Reading the interface of a minibinder for lumazine synthase

The target is 6,7-dimethyl-8-ribityllumazine synthase from Gammaproteobacteria, possibly just one domain of it: MYSVTVGLVKATWHAEAVDAFAISCGSALKSANRQLQVNTYSVPGVVEIPLFTKKLIQSQTVDIVVVAGLIADHGVYRHDFVASTVMDATMKVQMETGVPIIYGILTPQEFMSEGRAEFFKEHFIKKGQEAARSVLTTLDNERLLAGLLKQTG

The starting design is a 91-residue minibinder: DEKPYIARGKEFDKDGNARPVARPAAAAKIDEAKGTATIKQLAPSGKVVKITAKIVPDDDPNARDAIKVEAEVDDPDFGAVRQELRLKPLD

Modelled complex:
């Protein structure tokens, strides 16, 4: 199994939901591979995630990143504007650094389709488990890519 | 012989300025008796590079199952650079 370090970067706004995701993801990863180390980091809000993630990757302390947050439509900015901006910035970090980033930042559309507060927490637990599976699949793909490199003689 | 690794690290120019190496997937052969490793990686240019590296002591107390290596690489864009990489197995 993989002996790698997962950096889990979470926003502190909407902490109950975001923490449910983070705990679920971390538990599922540890359950699947005891040798995985999960280091968790907090930032104020989702807009702080891309720069912190870039600096975290540059520190050479993580091998793969999971980002977690919730974007709500109750501020000065619309959730679709914030979501698009954060997604674009996070993708740029991923492409610039070559380190995979598993995206776990949710929007109100997913939130409203799942119902009210009780479905809300269960939804984040489920998404945390899905993120953990995405980490493992991504690491399997890194193994596959390394195998293709063997063939380049 | 060649095994899959995640490789991450830094490269240093001739003046000692460091930048991250963004090449996670690696195929590597470790020769513990000689203290060397041969590594294939995809460079940022999209080109596959082969690197011969020395295994060096790892001063990071949190290094788990990683093999630290050091190499000098002649980069077509940046000239001679020194790389420090940590190889984590993907067995």
């Amino acid at each position: 199994m993989y002996s790698v370090t997962v950096g889990l970067v979470k926003a502190t706004w909407h902490a109950e939901a975001v923490d449910a995701f983070a705990i679920s993801c971390g538990s599922a990863l540890k359950s699947a591979n005891r040798q995985l180390q999960v280091n968790t980091y907090s930032v104020p809000g989702v807009v702080e995630i891309p720069l912190f993630t870039k600096k975290l990757i540059q520190s050479q302390t993580v091998d793969i990143v999971v980002v977690a947050g919730l974007i709500a439509d109750h501020g000065v900015y619309r959730h679709d504007f914030v979501a698009s901006t954060v997604m674009d910035a996070t993708m740029k970090v991923q492409m610039e650094t070559g380190v995979p980033i598993i995206y776990g930042i949710l929007t109100p559309q997913e939130f409203m389709s799942e119902g009210r507060a009780e479905f809300f927490k269960e939804h984040f637990i489920k998404k945390g488990q899905e993120a953990a599976r995405s980490v493992l699949t991504t690491l399997d793909n890194e193994r596959l890519l390394a195998g293709l490199l063997k063939q380049t003689g | 012989d060649e095994k899959p690794y995640i490789a991450r690290g830094k490269e240093f120019d001739k003046d000692g300025n460091a930048r991250p190496v963004a090449r996670p997937a690696a195929a590597a052969k470790i020769d513990e008796a000689k203290g060397t490793a041969t590594i294939k990686q995809l460079a940022p240019s999209g080109k596959v590079v082969k690197i011969t590296a020395k295994i060096v002591p790892d001063d990071d107390p949190n290094a788990r199952d990683a093999i630290k290596v050091e190499a000098e690489v002649d980069d077509p864009d940046f000239g001679a650079v020194r790389q420090e990489l940590r190889l984590k197995p993907l067995d």

All structures and outcomes here are computed rather than measured, so real binding may differ.

Is predicted binding stronger or weaker with the binder swaps I6D, A26V and D91F? Much weaker. The model cannot place this candidate reliably. I6, on the binder's first strand, rests against target D63, so an aspartate there would plausibly repel it. A26 and the terminal D91 only graze the target, and their share of the loss is unknown.

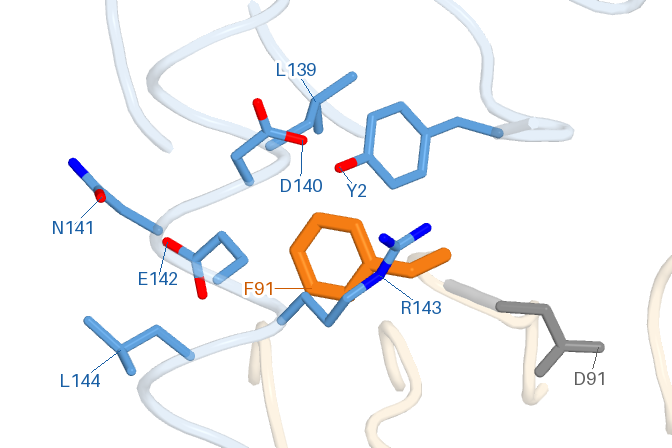
D91F, overlaid on the earlier pose near target E142 and R143, with the old side chain gray, the new one orange and target residues blue. Here and below, any dashes link polar atoms that lie close in one sampled model; some don't hold up in repeat predictions, and the text doesn't count them.

Do P4N, A26V and R64K hurt predicted binding? Yes, it suffers, and the pose is again uncertain. Binder P4 lies against target R143, while R64, in a loop, brushes target S3, Q35 and Q37. A26V is shared with the previous candidate and may crowd target A146 and L149, but it is not tested alone.

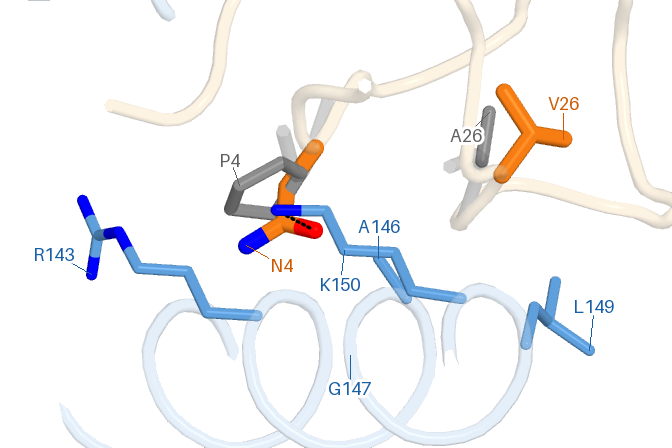
P4N and A26V beside target R143, A146 and L149.

Would I6N and K40Y leave predicted binding unaffected? No, it drops sharply, with no dependable pose. Binder K40, on the fourth strand, lies along target L149 and hydrogen-bonds to the backbone of K150. Lysine suits a helix end, where backbone carbonyls are exposed. Losing that fit, or the nonpolar side chain at binder position 6, could explain the drop.

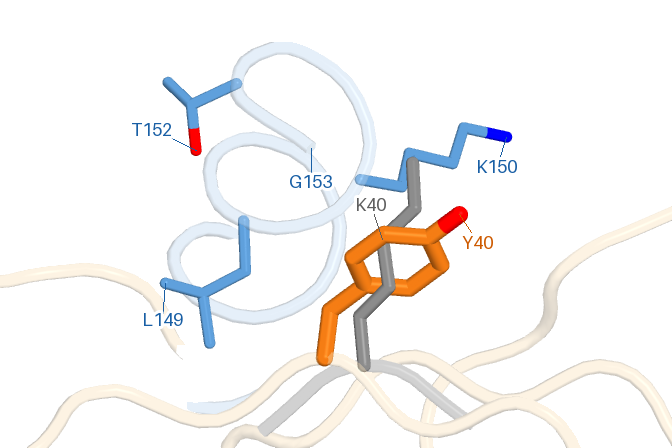
K40Y near target L149, K150 and T152.

Which word fits the modelled binding of A26F with K40R, stronger or weaker? Weaker. No clear binding arrangement emerges. Arginine keeps the charge at binder position 40 but has a broader tip, and phenylalanine adds a ring beside target A146 and L149. Either might fit poorly against this helix.

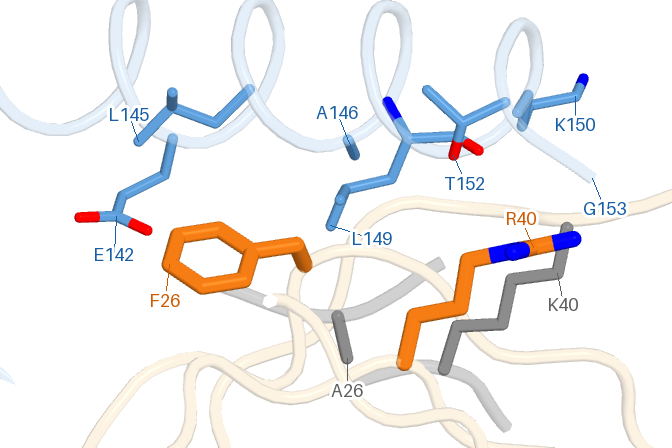
K40R and A26F alongside target A146, L149 and K150.

Before ordering A25R, A26K and V48I, should we expect them to hurt binding? Yes, badly. Binder A25, on the third strand, touches target L145 and makes a backbone hydrogen bond to E142, while V48 rests on target L149 and T152. The candidate has no reliable pose, perhaps because two long, charged side chains replace alanines so close to the helix.

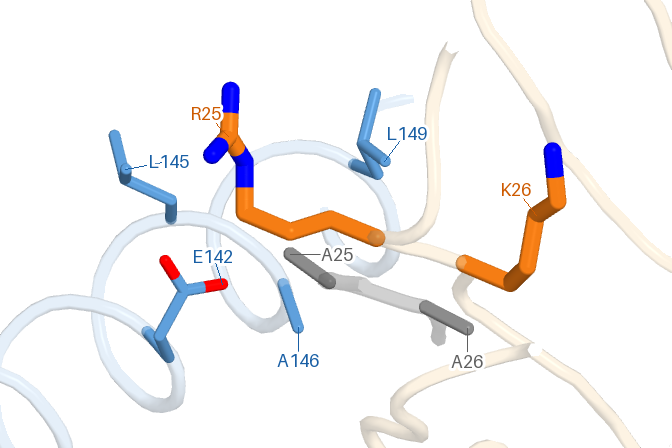
A25R and A26K facing target E142, L145 and A146.

Is it true that A26M, K88R and L90R make no difference to predicted binding? No, it falls, and placement is doubtful. Binder K88 pairs with target D63 and hydrogen-bonds to T5. Binder L90 nestles among target Y2, E142 and R143, where an arginine could be repelled by R143. Enlarging A26 is also a suspect.

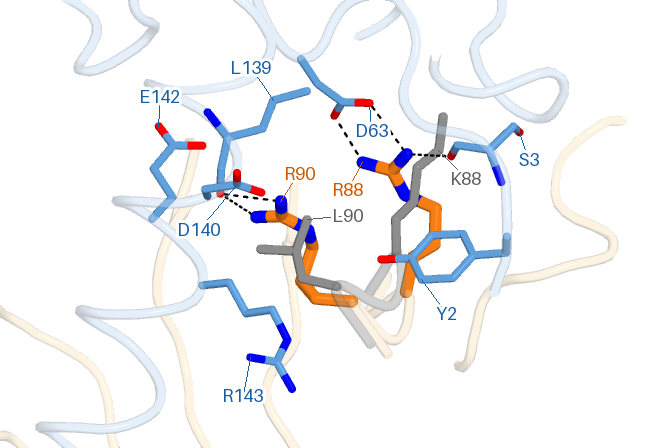
L90R and K88R near target Y2, D63 and R143.

Do P4S, R23S and K88A make the predicted binding stronger or weaker? Stronger, and this candidate becomes the running best. Binder S4 keeps proline's contact with target R143 and, now able to offer a polar group, hydrogen-bonds to K150. Binder A88 gives up the links to target D63 and T5 and settles against V4, so that salt bridge appears dispensable. Position 23 has no lasting contact either way. The credit belongs to the swaps as a set.

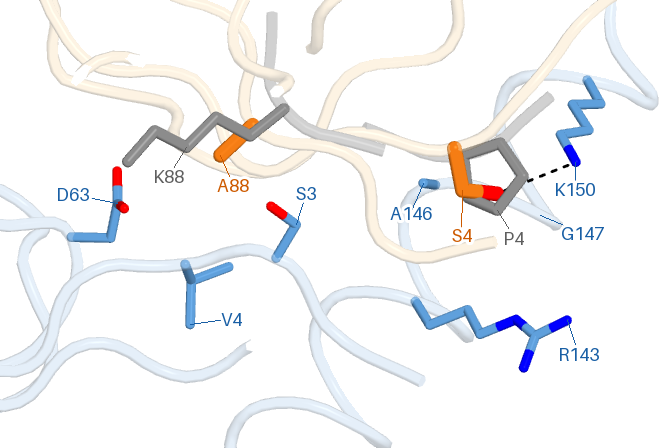
K88A and P4S with target V4, D63, R143 and K150.

Does adding V21L and Q41R harm the modelled binding? No, it helps, and both are carried forward. Binder L21, in a loop, just reaches target T97, and R41 skims target L149 as glutamine did. Elsewhere, binder P20 comes onto target T97 and K40 regains a hydrogen bond to the K150 backbone, while A25 and K50 lose theirs. The new side chains touch too little to explain the gain directly.

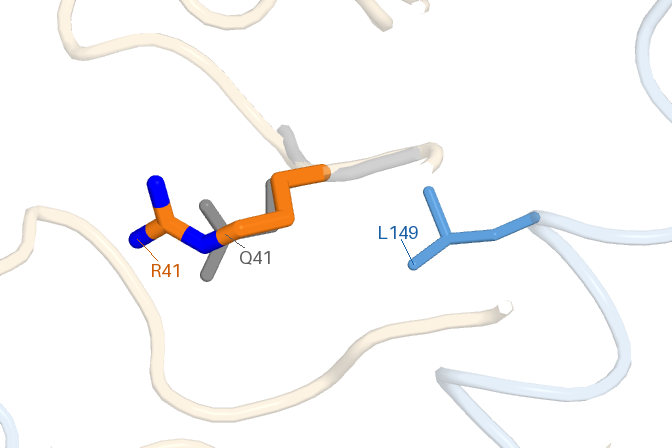
Q41R next to target L149.

Would predicted binding be unchanged by R8M and L21F? No, it falls a long way. Binder R8, on the first strand, forms a salt bridge with target D63 and a hydrogen bond to the Q60 backbone. Methionine lies against target Q60, V62 and V99 but supplies neither polar link, a likely cost. Binder F21 also loses the light touch on target T97.

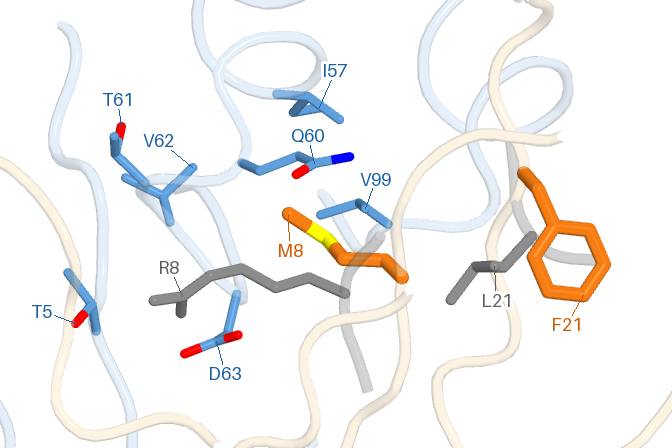
R8M and L21F, with target Q60, V62, D63 and V99.

Is the candidate with P20N and N62F predicted to bind more strongly or more weakly? Neither; it is about equal, and the running best stays. Binder N20 remains on target T97 and adds a hydrogen bond to the E96 backbone, while F62 is as peripheral as the asparagine it replaces. A hydrogen bond at an exposed loop may gain little over one with water.

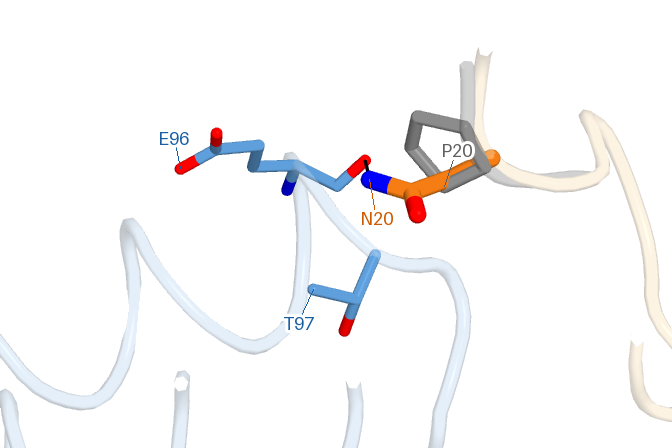
P20N beside target E96 and T97.

If we order R8N, K40W and L42W, is binding expected to suffer? Yes, severely, and the model finds no trustworthy pose. Asparagine is short and neutral, a poor substitute for binder R8 at target D63. Tryptophan is unlikely to reproduce the hydrogen bonds from binder K40 to the backbone of target L149, K150 and T152. A second large ring near L149, at binder position 42, may add crowding.

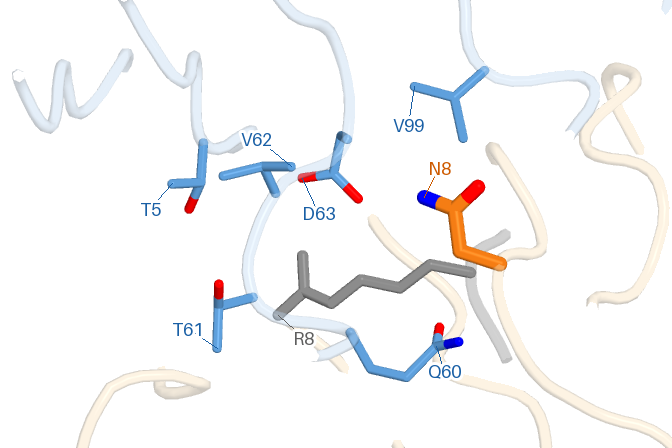
R8N, overlaid on the earlier pose, near target Q60 and D63.

Is predicted binding indifferent to L42H and K50R? No, it rises, giving a new running best. Binder H42 sits against target L149, which leucine only grazed, and R50 lightly reaches target T152 and G153. The flat histidine ring may cover L149 better, though the swaps are not separated. Binder D65 also gains a backbone hydrogen bond with target S3, and A25 recovers its bond to E142, while G9 loses its bond to Q60.

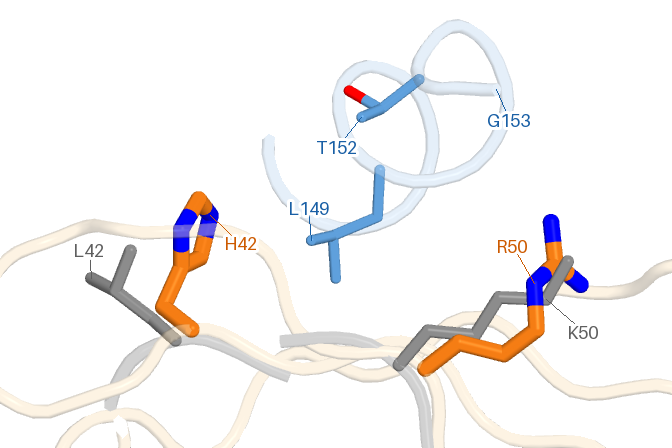
K50R and L42H by target L149, T152 and G153.

Stronger or weaker: what is the prediction for I6F, R8K and H42R? Far weaker. Binder F6 spreads from target D63 onto V4, P100, L139 and E142, yet the extra contact does not rescue the candidate. Binder K8 keeps the D63 salt bridge but loses target Q60, T61 and V62, and R42 loosens on target L149. This suggests that arginine's broad tip at position 8 offers more than charge alone.

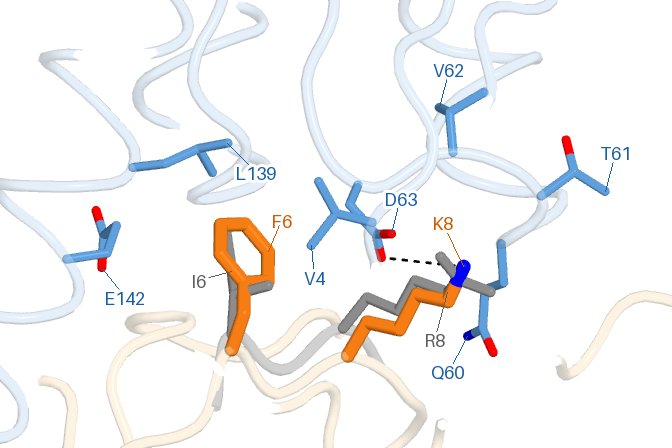
R8K and I6F among target V4, Q60, D63 and L139.

Do V48I and A63G damage the computed binding? Yes, greatly. Binder I48 touches target L149 and T152 just as valine does, and G63 loses only faint contact with target Q60 and T61. These local changes hardly explain the loss. Glycine may loosen its loop, since nearby binder D65 and I67 let go of target S3 and Y2, but V48I has now appeared in two much weaker candidates.

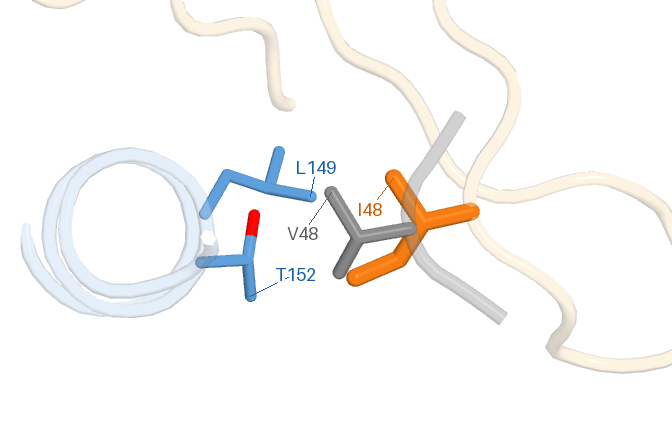
V48I against target L149 and T152.

Could K10F and A63E go in without affecting predicted binding? No, it drops steeply and the pose becomes unreliable. Both binder residues merely brush target Q60, with A63 also near T61. Lost charge at position 10 or a poor loop fit at 63 might be responsible, but such light contacts cannot settle it.

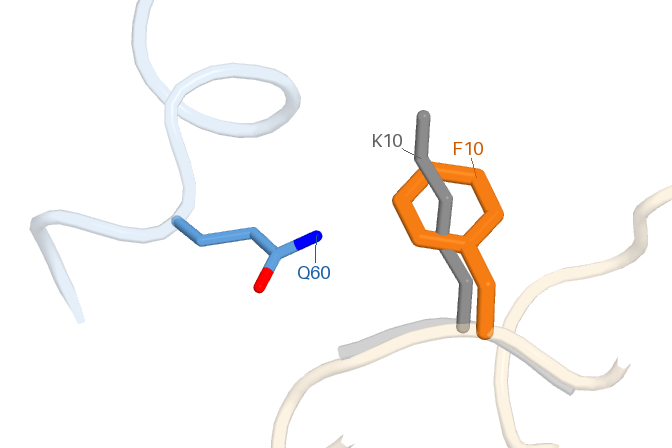
K10F, overlaid on the earlier pose, next to target Q60.

Does the model call binding stronger or weaker with K3N and I67V? Much weaker. Binder position 3 skims target K150 before and after. On the sixth strand, binder I67 rests against target Y2, which the shorter valine scarcely reaches. The bonds from binder D65 to target S3 and from R86 to Q60 also go. One methyl group may help hold the target's N-terminal segment, although K3N could contribute.

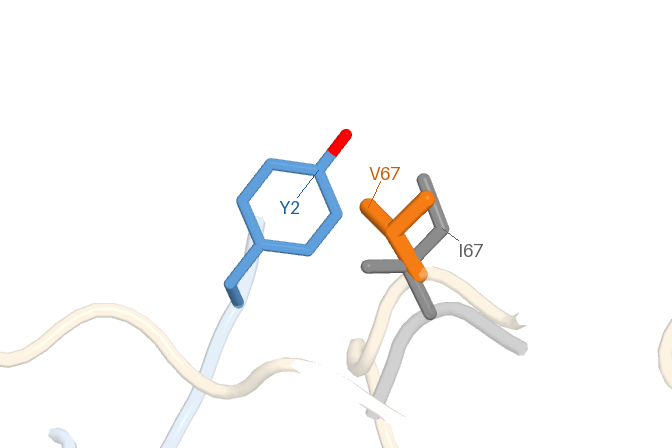
I67V beside target Y2.

Would ordering R8K, K40I and R41L mean a loss in predicted binding? Yes, a large one, with no convincing pose. Isoleucine at binder position 40 has no side-chain donor for the target backbone around K150, and lysine at 8 again replaces the arginine that spans target Q60 to D63. R41L removes a charge at the rim near target L149. The first two seem the likelier causes.

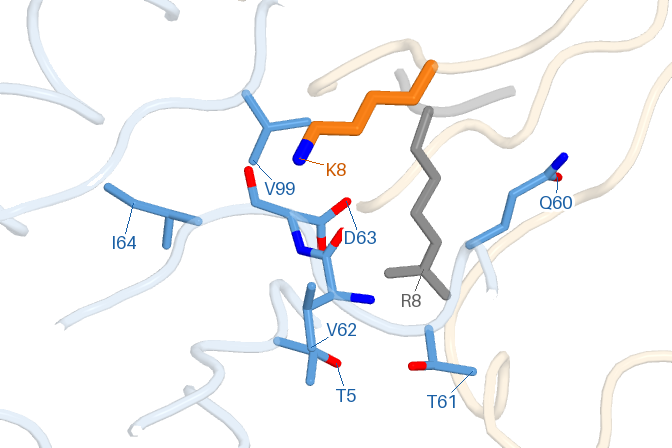
R8K, overlaid on the earlier pose, near target Q60, V62 and D63.

Is it true that E2R, R50V and D65Q leave predicted binding unaffected? Yes, essentially, and the running best stands. Binder R2 eases away from target K150, and V50 loses the slight contact with target T152 and G153. Binder Q65 keeps the hydrogen bond with target S3, understandably, as it runs between backbones. These positions appear tolerant.

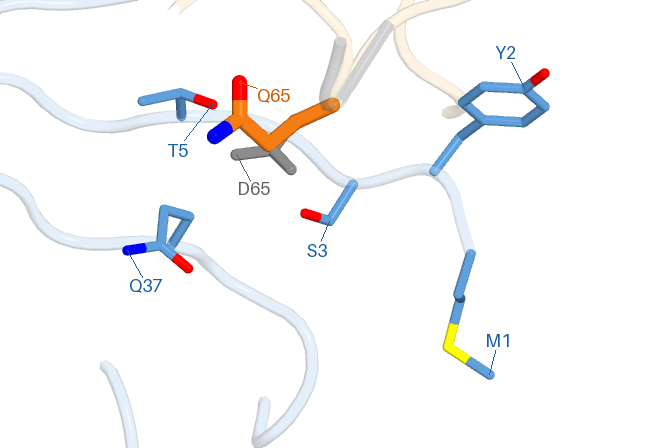
D65Q near target Y2 and S3.

The best design overall carries P4S, V21L, R23S, Q41R, L42H, K50R and K88A. It has a confidently modelled interface and is predicted to bind far better than the start: DEKSYIARGKEFDKDGNARPLASPAAAAKIDEAKGTATIKRHAPSGKVVRITAKIVPDDDPNARDAIKVEAEVDDPDFGAVRQELRLAPLD

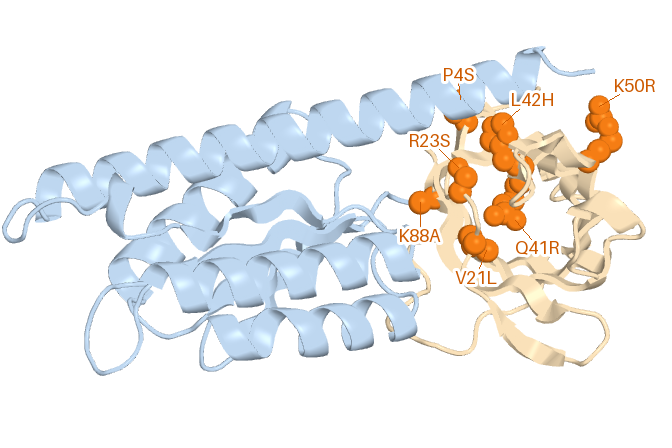
The final complex, with the target pale blue, the binder pale orange and side chains that differ from the start as orange spheres.

The predictions favor a binder that holds three parts of this target, though every lesson comes from swaps made in combination. At the target's Q60 to D63 loop, they favor arginine at binder position 8, providing both a salt bridge and a backbone hydrogen bond, with isoleucine beside it at 6.

Along the target's last helix and tail, they favor lysine at binder position 40 to bond with the backbone, histidine at 42 and valine at 48 against L149, and small alanines at 25 to 27. Serine at binder position 4 reaches target K150, and leucine at 90 lies against L139, E142 and R143. At the target's N-terminal segment, they favor isoleucine at binder position 67 against Y2, alanine at 88 against V4, and a backbone bond from 65 to S3.

The predictions argue against replacing binder I6, R8 or K40, enlarging A26 or V48, shortening I67 or disturbing A63. Binder positions 2, 20, 50, 62 and 65 look more forgiving, and extra contact alone does not ensure stronger predicted binding.